Side chains at the interface between a nanobody and a TrmB domain

The surface covered by the binder is made of strands, loops and parts of helices, with hydrophobic side chains lying among polar and charged ones. It belongs to a transcription regulator TrmB N-terminal domain-containing protein from unclassified Chloroflexota, and the sequence may be just one domain of that protein. The binder is a nanobody of 116 residues. All structures and binding effects here come from computation rather than measurement.

Target sequence: MSSQVLQADAMRNSKVRPWTFLTYHGRVLVYLVKHPQATCREIAQEAGVTERAIQKVIHDLIADGYIIRQKVGRGNNYQIHPELPMRHRMEREHAVGDLIRALG

Starting nanobody: EVQLVESGGGLVQAGGSLRLSCAASGSISSIYSMGWYRQAPGKQRVVVASINDVGNTFYSNSVKGRFTISRDNAKNTVYLQMNSLKPEDTAVYYCWLFTSNYRLYWGQGTQVTVSS

Numbering runs sequentially along each chain and follows no antibody scheme. Each variant is compared with the template, the best design so far. Swapped residues are always the binder's, and the residues they touch are the target's.

The first variant changes Asn52 to Thr, Asn56 to Arg and Phe98 to Leu. Both CDR2 asparagines graze Gln79, while Phe98 in CDR3 rests against Pro82, Gly97 and Ile100. The variant is predicted to bind far worse, and no reliable pose emerges. Leucine may cover that nonpolar patch poorly, but any of the three swaps could be responsible.

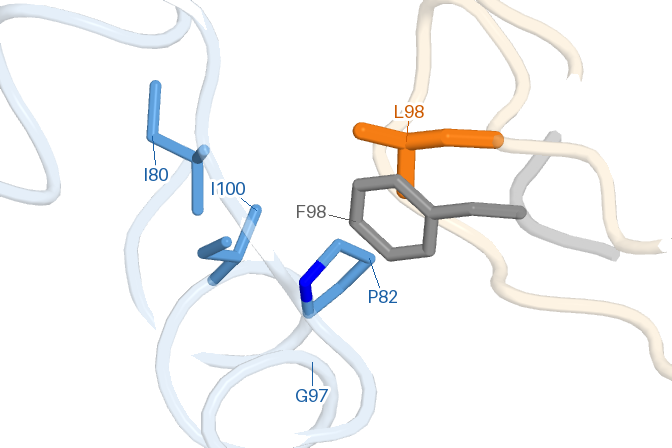
Phe98 to Leu beside Ile80, Pro82, Gly97 and Ile100, with the old side chain gray, the new one orange and target residues blue. Only one of the repeated predictions is pictured each time, with dashes for its possible hydrogen bonds; some don't hold up in repeat predictions, and the text doesn't count them.

Next come Tyr32 to Gln, Ser33 to Pro and Trp96 to Ala. The two CDR1 residues brush Val33 and Pro82, respectively, and Trp96 in CDR3 lies against Pro82 and Glu83. These swaps are predicted to destabilize the complex greatly, leaving its arrangement uncertain. Losing the indole ring and restricting the backbone with proline are both plausible causes.

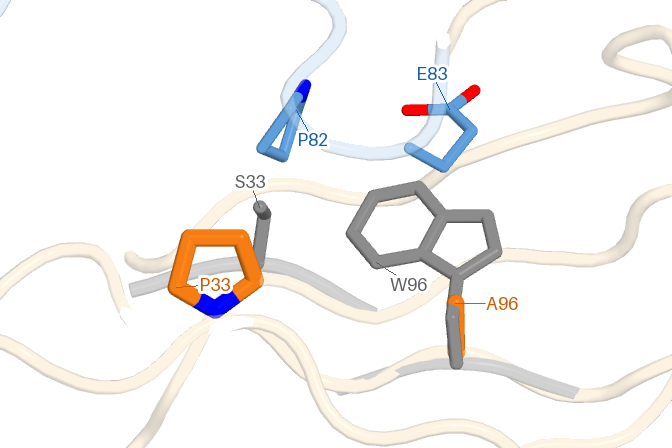
Trp96 to Ala and Ser33 to Pro, laid onto the template's pose near target Pro82 and Glu83.

Phe98 to Met is then paired with Tyr102 to Gln. Phe98 covers the patch around Pro82, and Tyr102, also in CDR3, spans Val33, Lys34, Ile100, Arg101 and Gly104. The pair is predicted to bind much worse, with no dependable placement. Two flexible chains probably make poor substitutes for two flat rings.

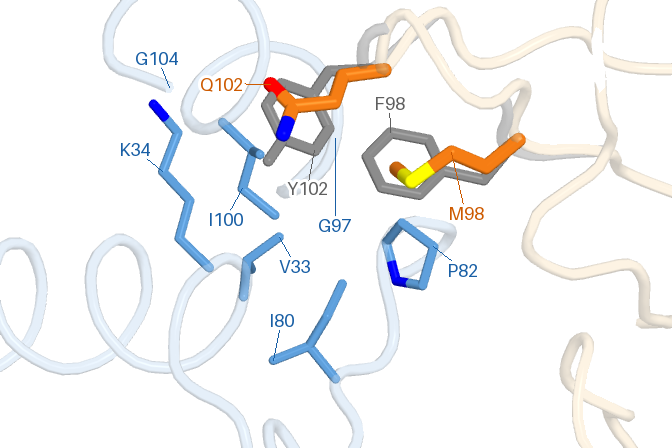
Tyr102 to Gln and Phe98 to Met, laid onto the template's pose near target Val33, Pro82 and Ile100.

Another variant combines Tyr32 to His, Tyr102 to Pro and Arg103 to Ala. Besides the light contact of Tyr32 and the broad one of Tyr102, this involves Arg103, which lies against the target's like-charged Arg101. The combination is predicted to destabilize the complex severely and yields no trustworthy pose. Any relief of repulsion may be outweighed by losing a ring or distorting CDR3.

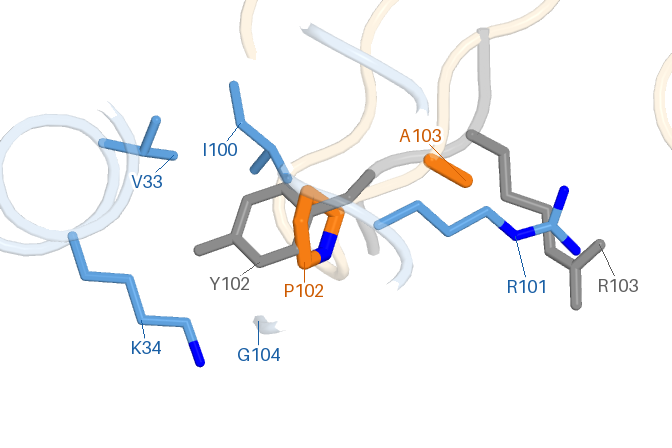
Tyr102 to Pro and Arg103 to Ala near target Val33, Ile100 and Arg101.

Tyr102 to Met, on its own, replaces the ring lying between Val33 and Ile100. It is predicted to bind worse. Methionine keeps most of the ring's partners but misses Arg101, and the binder's Phe98 loses Gly97. A thin chain apparently fills this site less well.

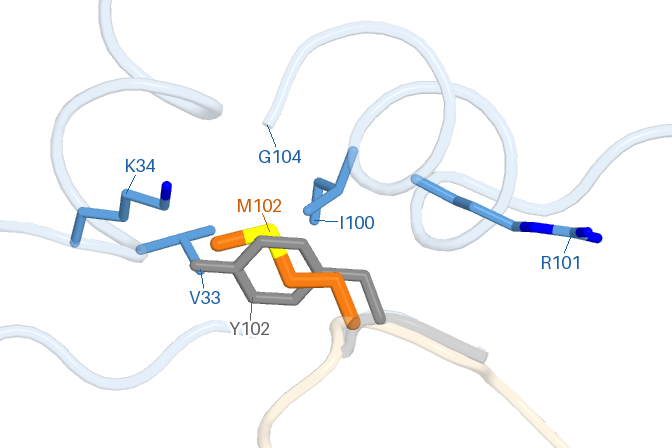
Tyr102 to Met among target Val33, Lys34, Ile100, Arg101 and Gly104.

Leu104 to Lys changes a CDR3 residue that only skims Pro82, Glu83, Ala95 and Gly97. The swap is predicted to bind far worse. Lysine forms a salt bridge with Asp98, but the pose shifts. Although the binder gains contacts through Tyr32 and Val47, its Arg45 loses a hydrogen bond to the Glu83 backbone, Phe58 leaves Ile68 and Trp96 leaves Pro82. One ion pair seems not to repay that disruption.

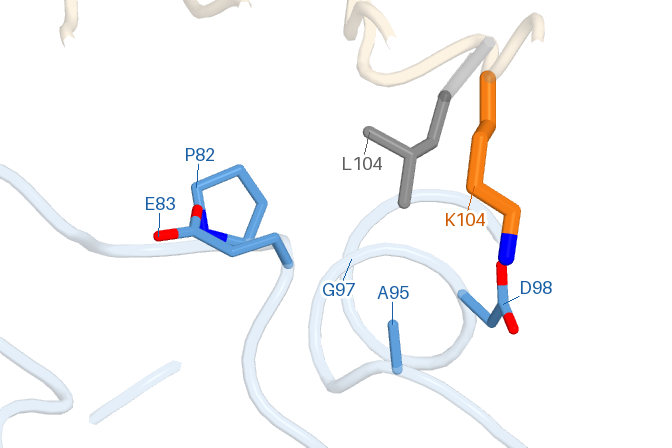
Leu104 to Lys near target Pro82, Glu83, Gly97 and Asp98.

Arg103 to Leu removes the positive charge beside the target's Arg101. The variant is predicted to bind about as well as the template, which stays in place. Leucine still touches Arg101, while the binder's Tyr102 loses Lys34. The like charges may therefore cost little.

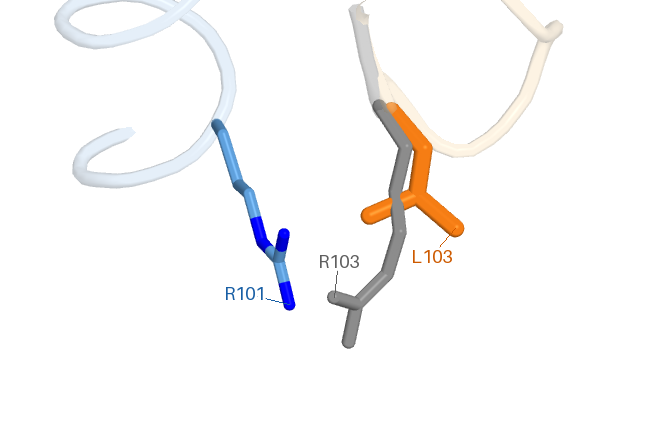
Arg103 to Leu beside target Arg101.

In CDR2, Ser50 to Arg, Asn56 to Phe and Phe58 to Val are made together. Ser50 has no steady partner, Asn56 grazes Gln70 and Gln79, and Phe58 leans on Ile68 and His81. The set is predicted to destabilize the complex greatly, and its pose is unresolved. Crowding by the larger residues or loss of the ring could explain this.

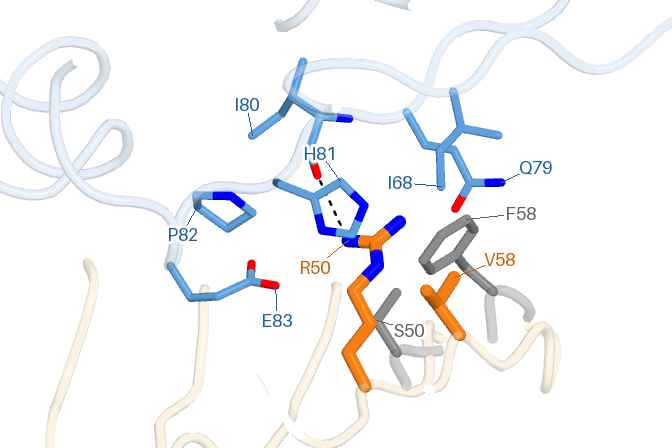
Ser50 to Arg and Phe58 to Val near target Ile68, Gln79 and His81.

Trp96 to Val and Phe98 to Val replace two rings that share Pro82. This variant is predicted to bind worse. Val96 hardly reaches Glu83, and Val98 sits on Pro82 and Glu83, away from Gly97 and Ile100. The pose moves, giving the binder's Tyr32 hydrogen bonds to Gln79 and the Ile80 backbone but costing contacts at its Arg45, Phe58 and Tyr102. Valines are probably too short to preserve the original fit.

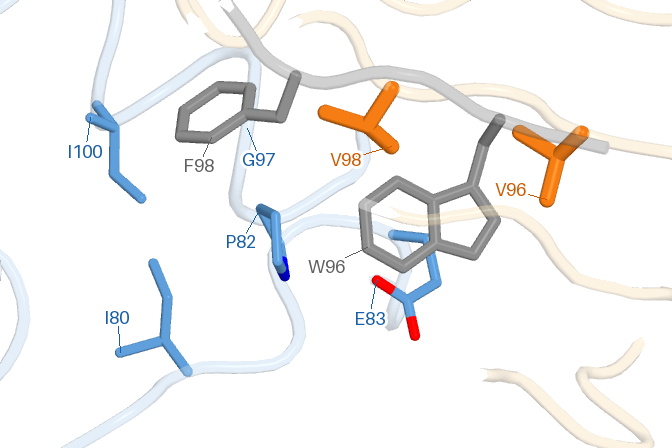
Phe98 to Val and Trp96 to Val near target Pro82, Glu83, Gly97 and Ile100.

Now consider Ser33 to Tyr, Thr57 to Ile and Phe98 to Trp. Ser33 and Thr57 brush Pro82 and Gln70, respectively, and Phe98 covers Pro82, Gly97 and Ile100. The variant is predicted to bind better and becomes the template. Trp98 keeps all three partners and adds Val33 and Ile80, whereas Tyr33 and Ile57 touch the target only lightly. Elsewhere, the binder's Asn56 settles on Gln79 and Leu104 on Gly97, while Tyr102 loses Lys34. The larger ring plausibly fills the hydrophobic patch better, though its contribution is not isolated.

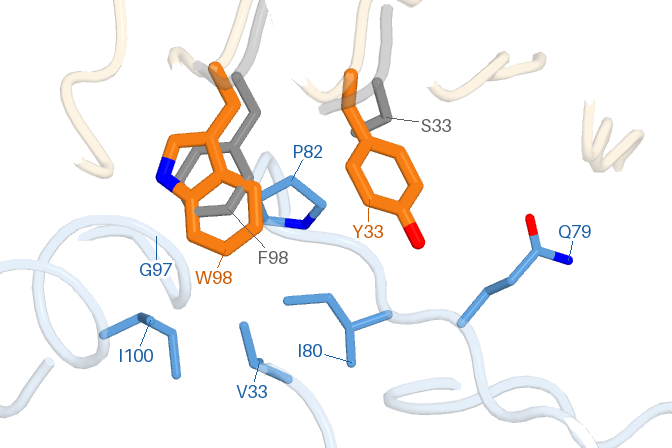
Phe98 to Trp and Ser33 to Tyr near target Val33, Ile80, Pro82 and Ile100.

On this template, Trp96 to Phe and Tyr102 to Leu alter the contacts with Pro82 and Glu83 and with the surface around Ile100. They are predicted to destabilize the complex sharply, and no credible pose results. Both replacements are hydrophobic, which suggests that size and shape also matter.

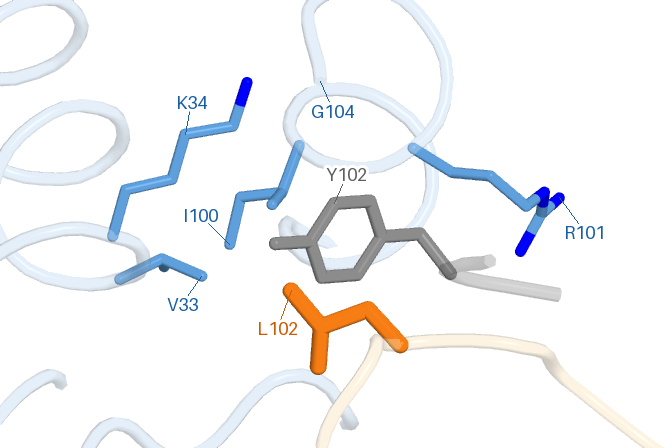
Tyr102 to Leu near target Val33, Ile100, Arg101 and Gly104.

Tyr102 to Gln is now tested alone, at a site bordered by Val33, Ile100, Arg101 and Gly104. It is predicted to bind far worse, with no reliable placement. A polar amide likely suits this largely nonpolar surface poorly.

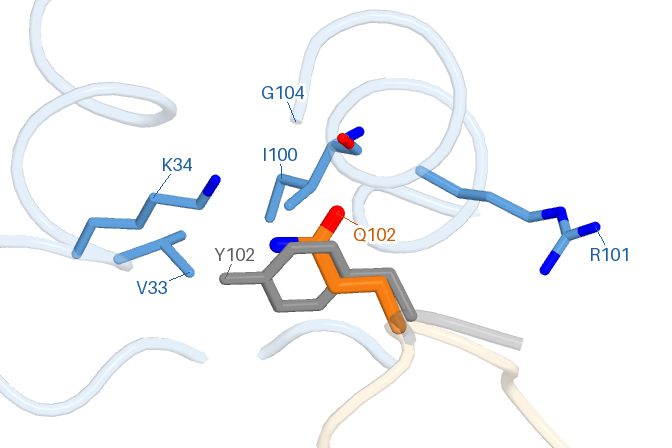
Tyr102 to Gln near target Val33, Ile100, Arg101 and Gly104.

Val54 to Gly in CDR2 and Thr99 to Asp in CDR3 change residues without steady target contacts. Together they are predicted to stabilize the complex, and both enter the template. Neither new residue gains a partner, although the binder's Tyr32 now hydrogen bonds to the Val33 backbone. Direct contacts do not explain the gain, which may come from loop shape or overall charge.

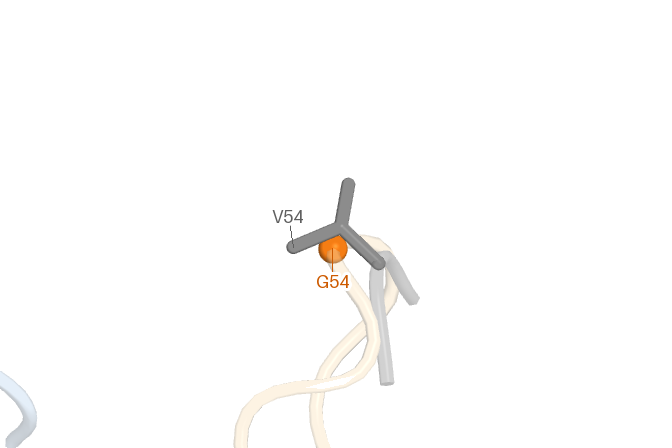
Val54 to Gly, with no target residue close enough to be drawn.

Asn52 to Gln and Phe58 to Leu follow. Asn52 grazes Gln79, and Phe58 rests on Ile68 and His81. The pair is predicted to bind worse. Gln52 hydrogen bonds to Gln79, but Leu58 holds only Ile68. The binder's Asn56 loses Gln79, and its Tyr32 and Tyr33 lose hydrogen bonds to the target's backbone. The new bond seems to cost more than it brings.

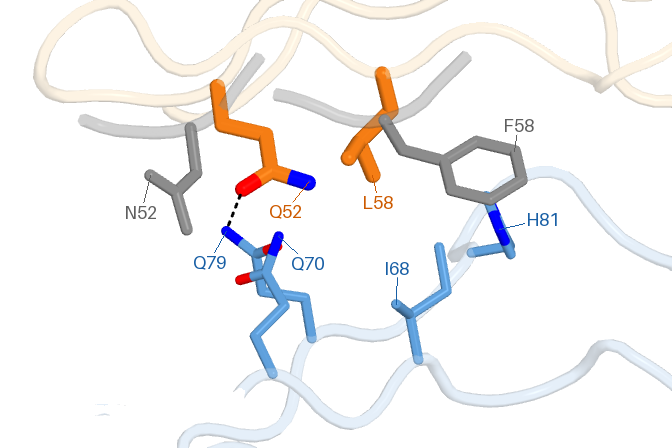
Phe58 to Leu and Asn52 to Gln near target Ile68, Gln79 and His81.

The next swaps are Tyr33 to Arg, Ile57 to Asn and Leu104 to Phe. In the current template, Tyr33 hydrogen bonds to the Ile80 backbone and lies against Ile80 and Pro82. Ile57 skims Gln79, and Leu104 touches Pro82 and Gly97. The trio is predicted to destabilize the complex greatly, leaving the pose undetermined. Added charge or bulk around Pro82 may be at fault, but the effects cannot be separated.

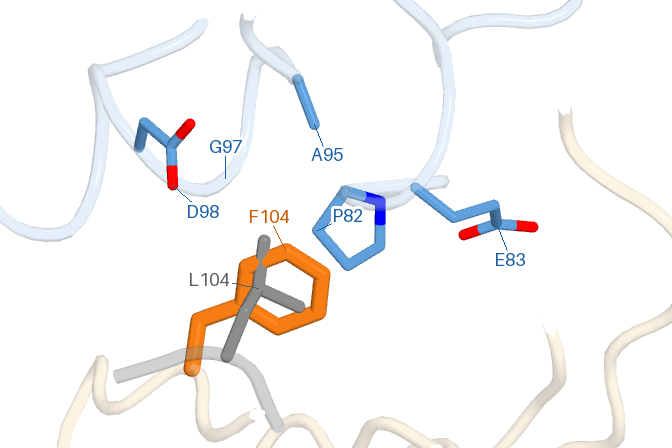
Leu104 to Phe near target Pro82, Ala95 and Gly97.

Asn56 to Asp puts a charge on a residue resting against Gln79. It is predicted to bind better and is carried forward. Aspartate keeps that contact and adds a hydrogen bond to Asn77. The carboxylate is probably a better acceptor for the target's amide, and it needs no extra room.

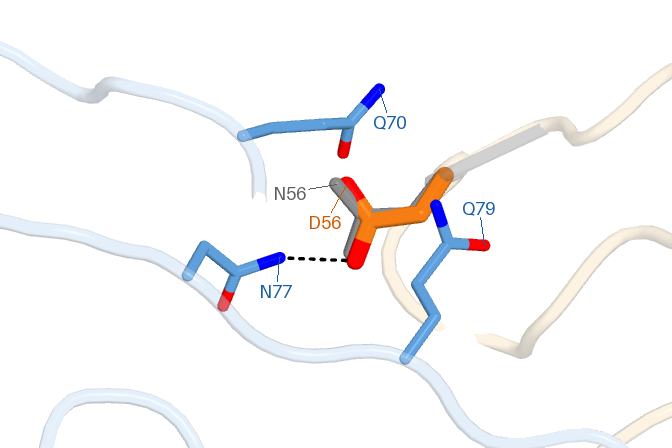
Asn56 to Asp near target Gln70, Asn77 and Gln79.

Ile57 to Gly removes a side chain that just brushes Gln70 and Gln79. The variant is predicted to bind much worse. Glycine has no steady contact, the binder's Asp56 loses both Asn77 and Gln79, and its Tyr33 loses the bond to Ile80. Isoleucine may help hold CDR2 in shape, so a light contact need not mean a dispensable residue.

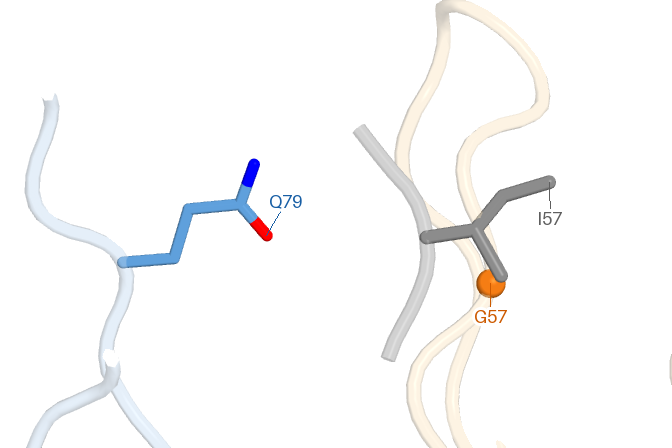
Ile57 to Gly near target Gln79.

Tyr102 to Met returns on the current template, where the ring touches Val33, Ile100, Arg101 and Gly104. This time it is predicted to bind far worse. Methionine misses Gly104, and the binder also loses contacts from Tyr33 to Pro82, Asp56 to Asn77 and Trp98 to Gly97. The ring appears to help seat the whole interface.

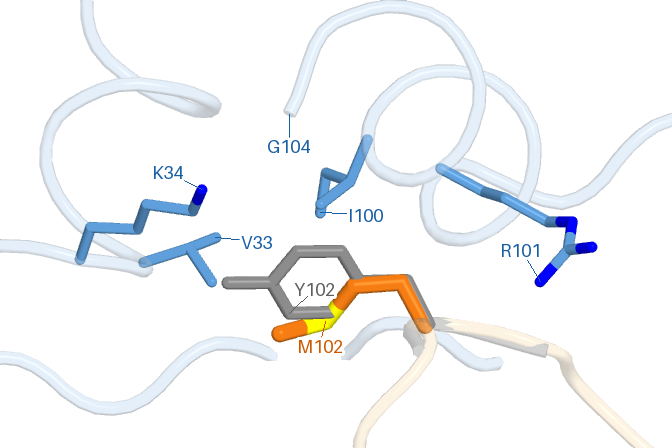
Tyr102 to Met beside target Val33, Ile100, Arg101 and Gly104.

Tyr33 to Leu is combined with Ile57 to Gly, changing the tyrosine on Ile80 and Pro82 and the isoleucine near Gln70 and Gln79. The variant is predicted to bind worse. Leu33 keeps only Pro82, Gly57 has no steady partner, and the binder's Asp56 again loses its contacts. New packing by its framework residues Tyr37, Arg45 and Val47 may explain why the penalty is smaller than for the glycine alone.

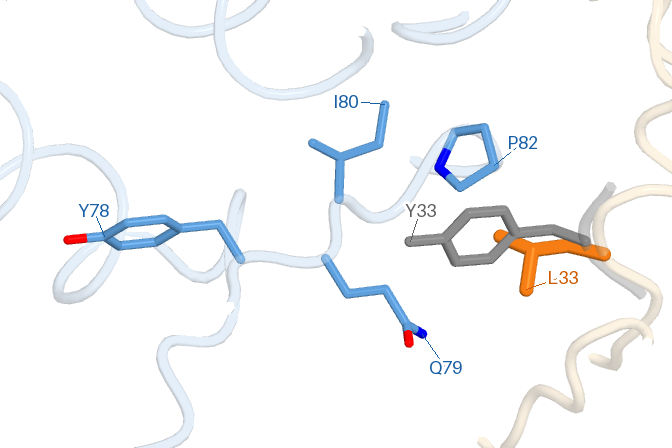
Tyr33 to Leu near target Tyr78, Gln79, Ile80 and Pro82.

The best design overall carries Ser33 to Tyr, Val54 to Gly, Asn56 to Asp, Thr57 to Ile, Phe98 to Trp and Thr99 to Asp. It is predicted to bind far better than the starting nanobody, with a confidently modelled interface.

Final nanobody: EVQLVESGGGLVQAGGSLRLSCAASGSISSIYYMGWYRQAPGKQRVVVASINDGGDIFYSNSVKGRFTISRDNAKNTVYLQMNSLKPEDTAVYYCWLWDSNYRLYWGQGTQVTVSS

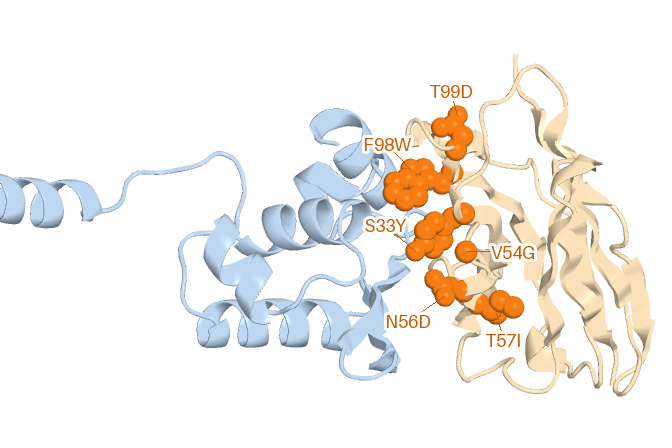
The whole final complex, with the target pale blue, the binder pale orange and side chains that differ from the start as orange spheres.

For this target, the predictions favor broad aromatic side chains over the surface around Val33, Pro82 and Ile100. The evidence is clearest for the binder's Tyr102, where both single replacements tested are predicted to bind worse. Support for its Trp96, Trp98, Tyr33 and Phe58 comes from combined swaps and is less direct. On the target's strands, the predictions favor a short acceptor, the binder's Asp56, facing Asn77, with Ile57 beside it. The binder's framework completes the site, with Arg45 bonding to the Glu83 backbone, Val47 on Leu84 and Trp106 on Glu83 and Ala95. The changes to avoid are smaller side chains in place of the rings, glycine at binder position 57, lysine at binder position 104, and new polar contacts that come at the expense of the existing fit.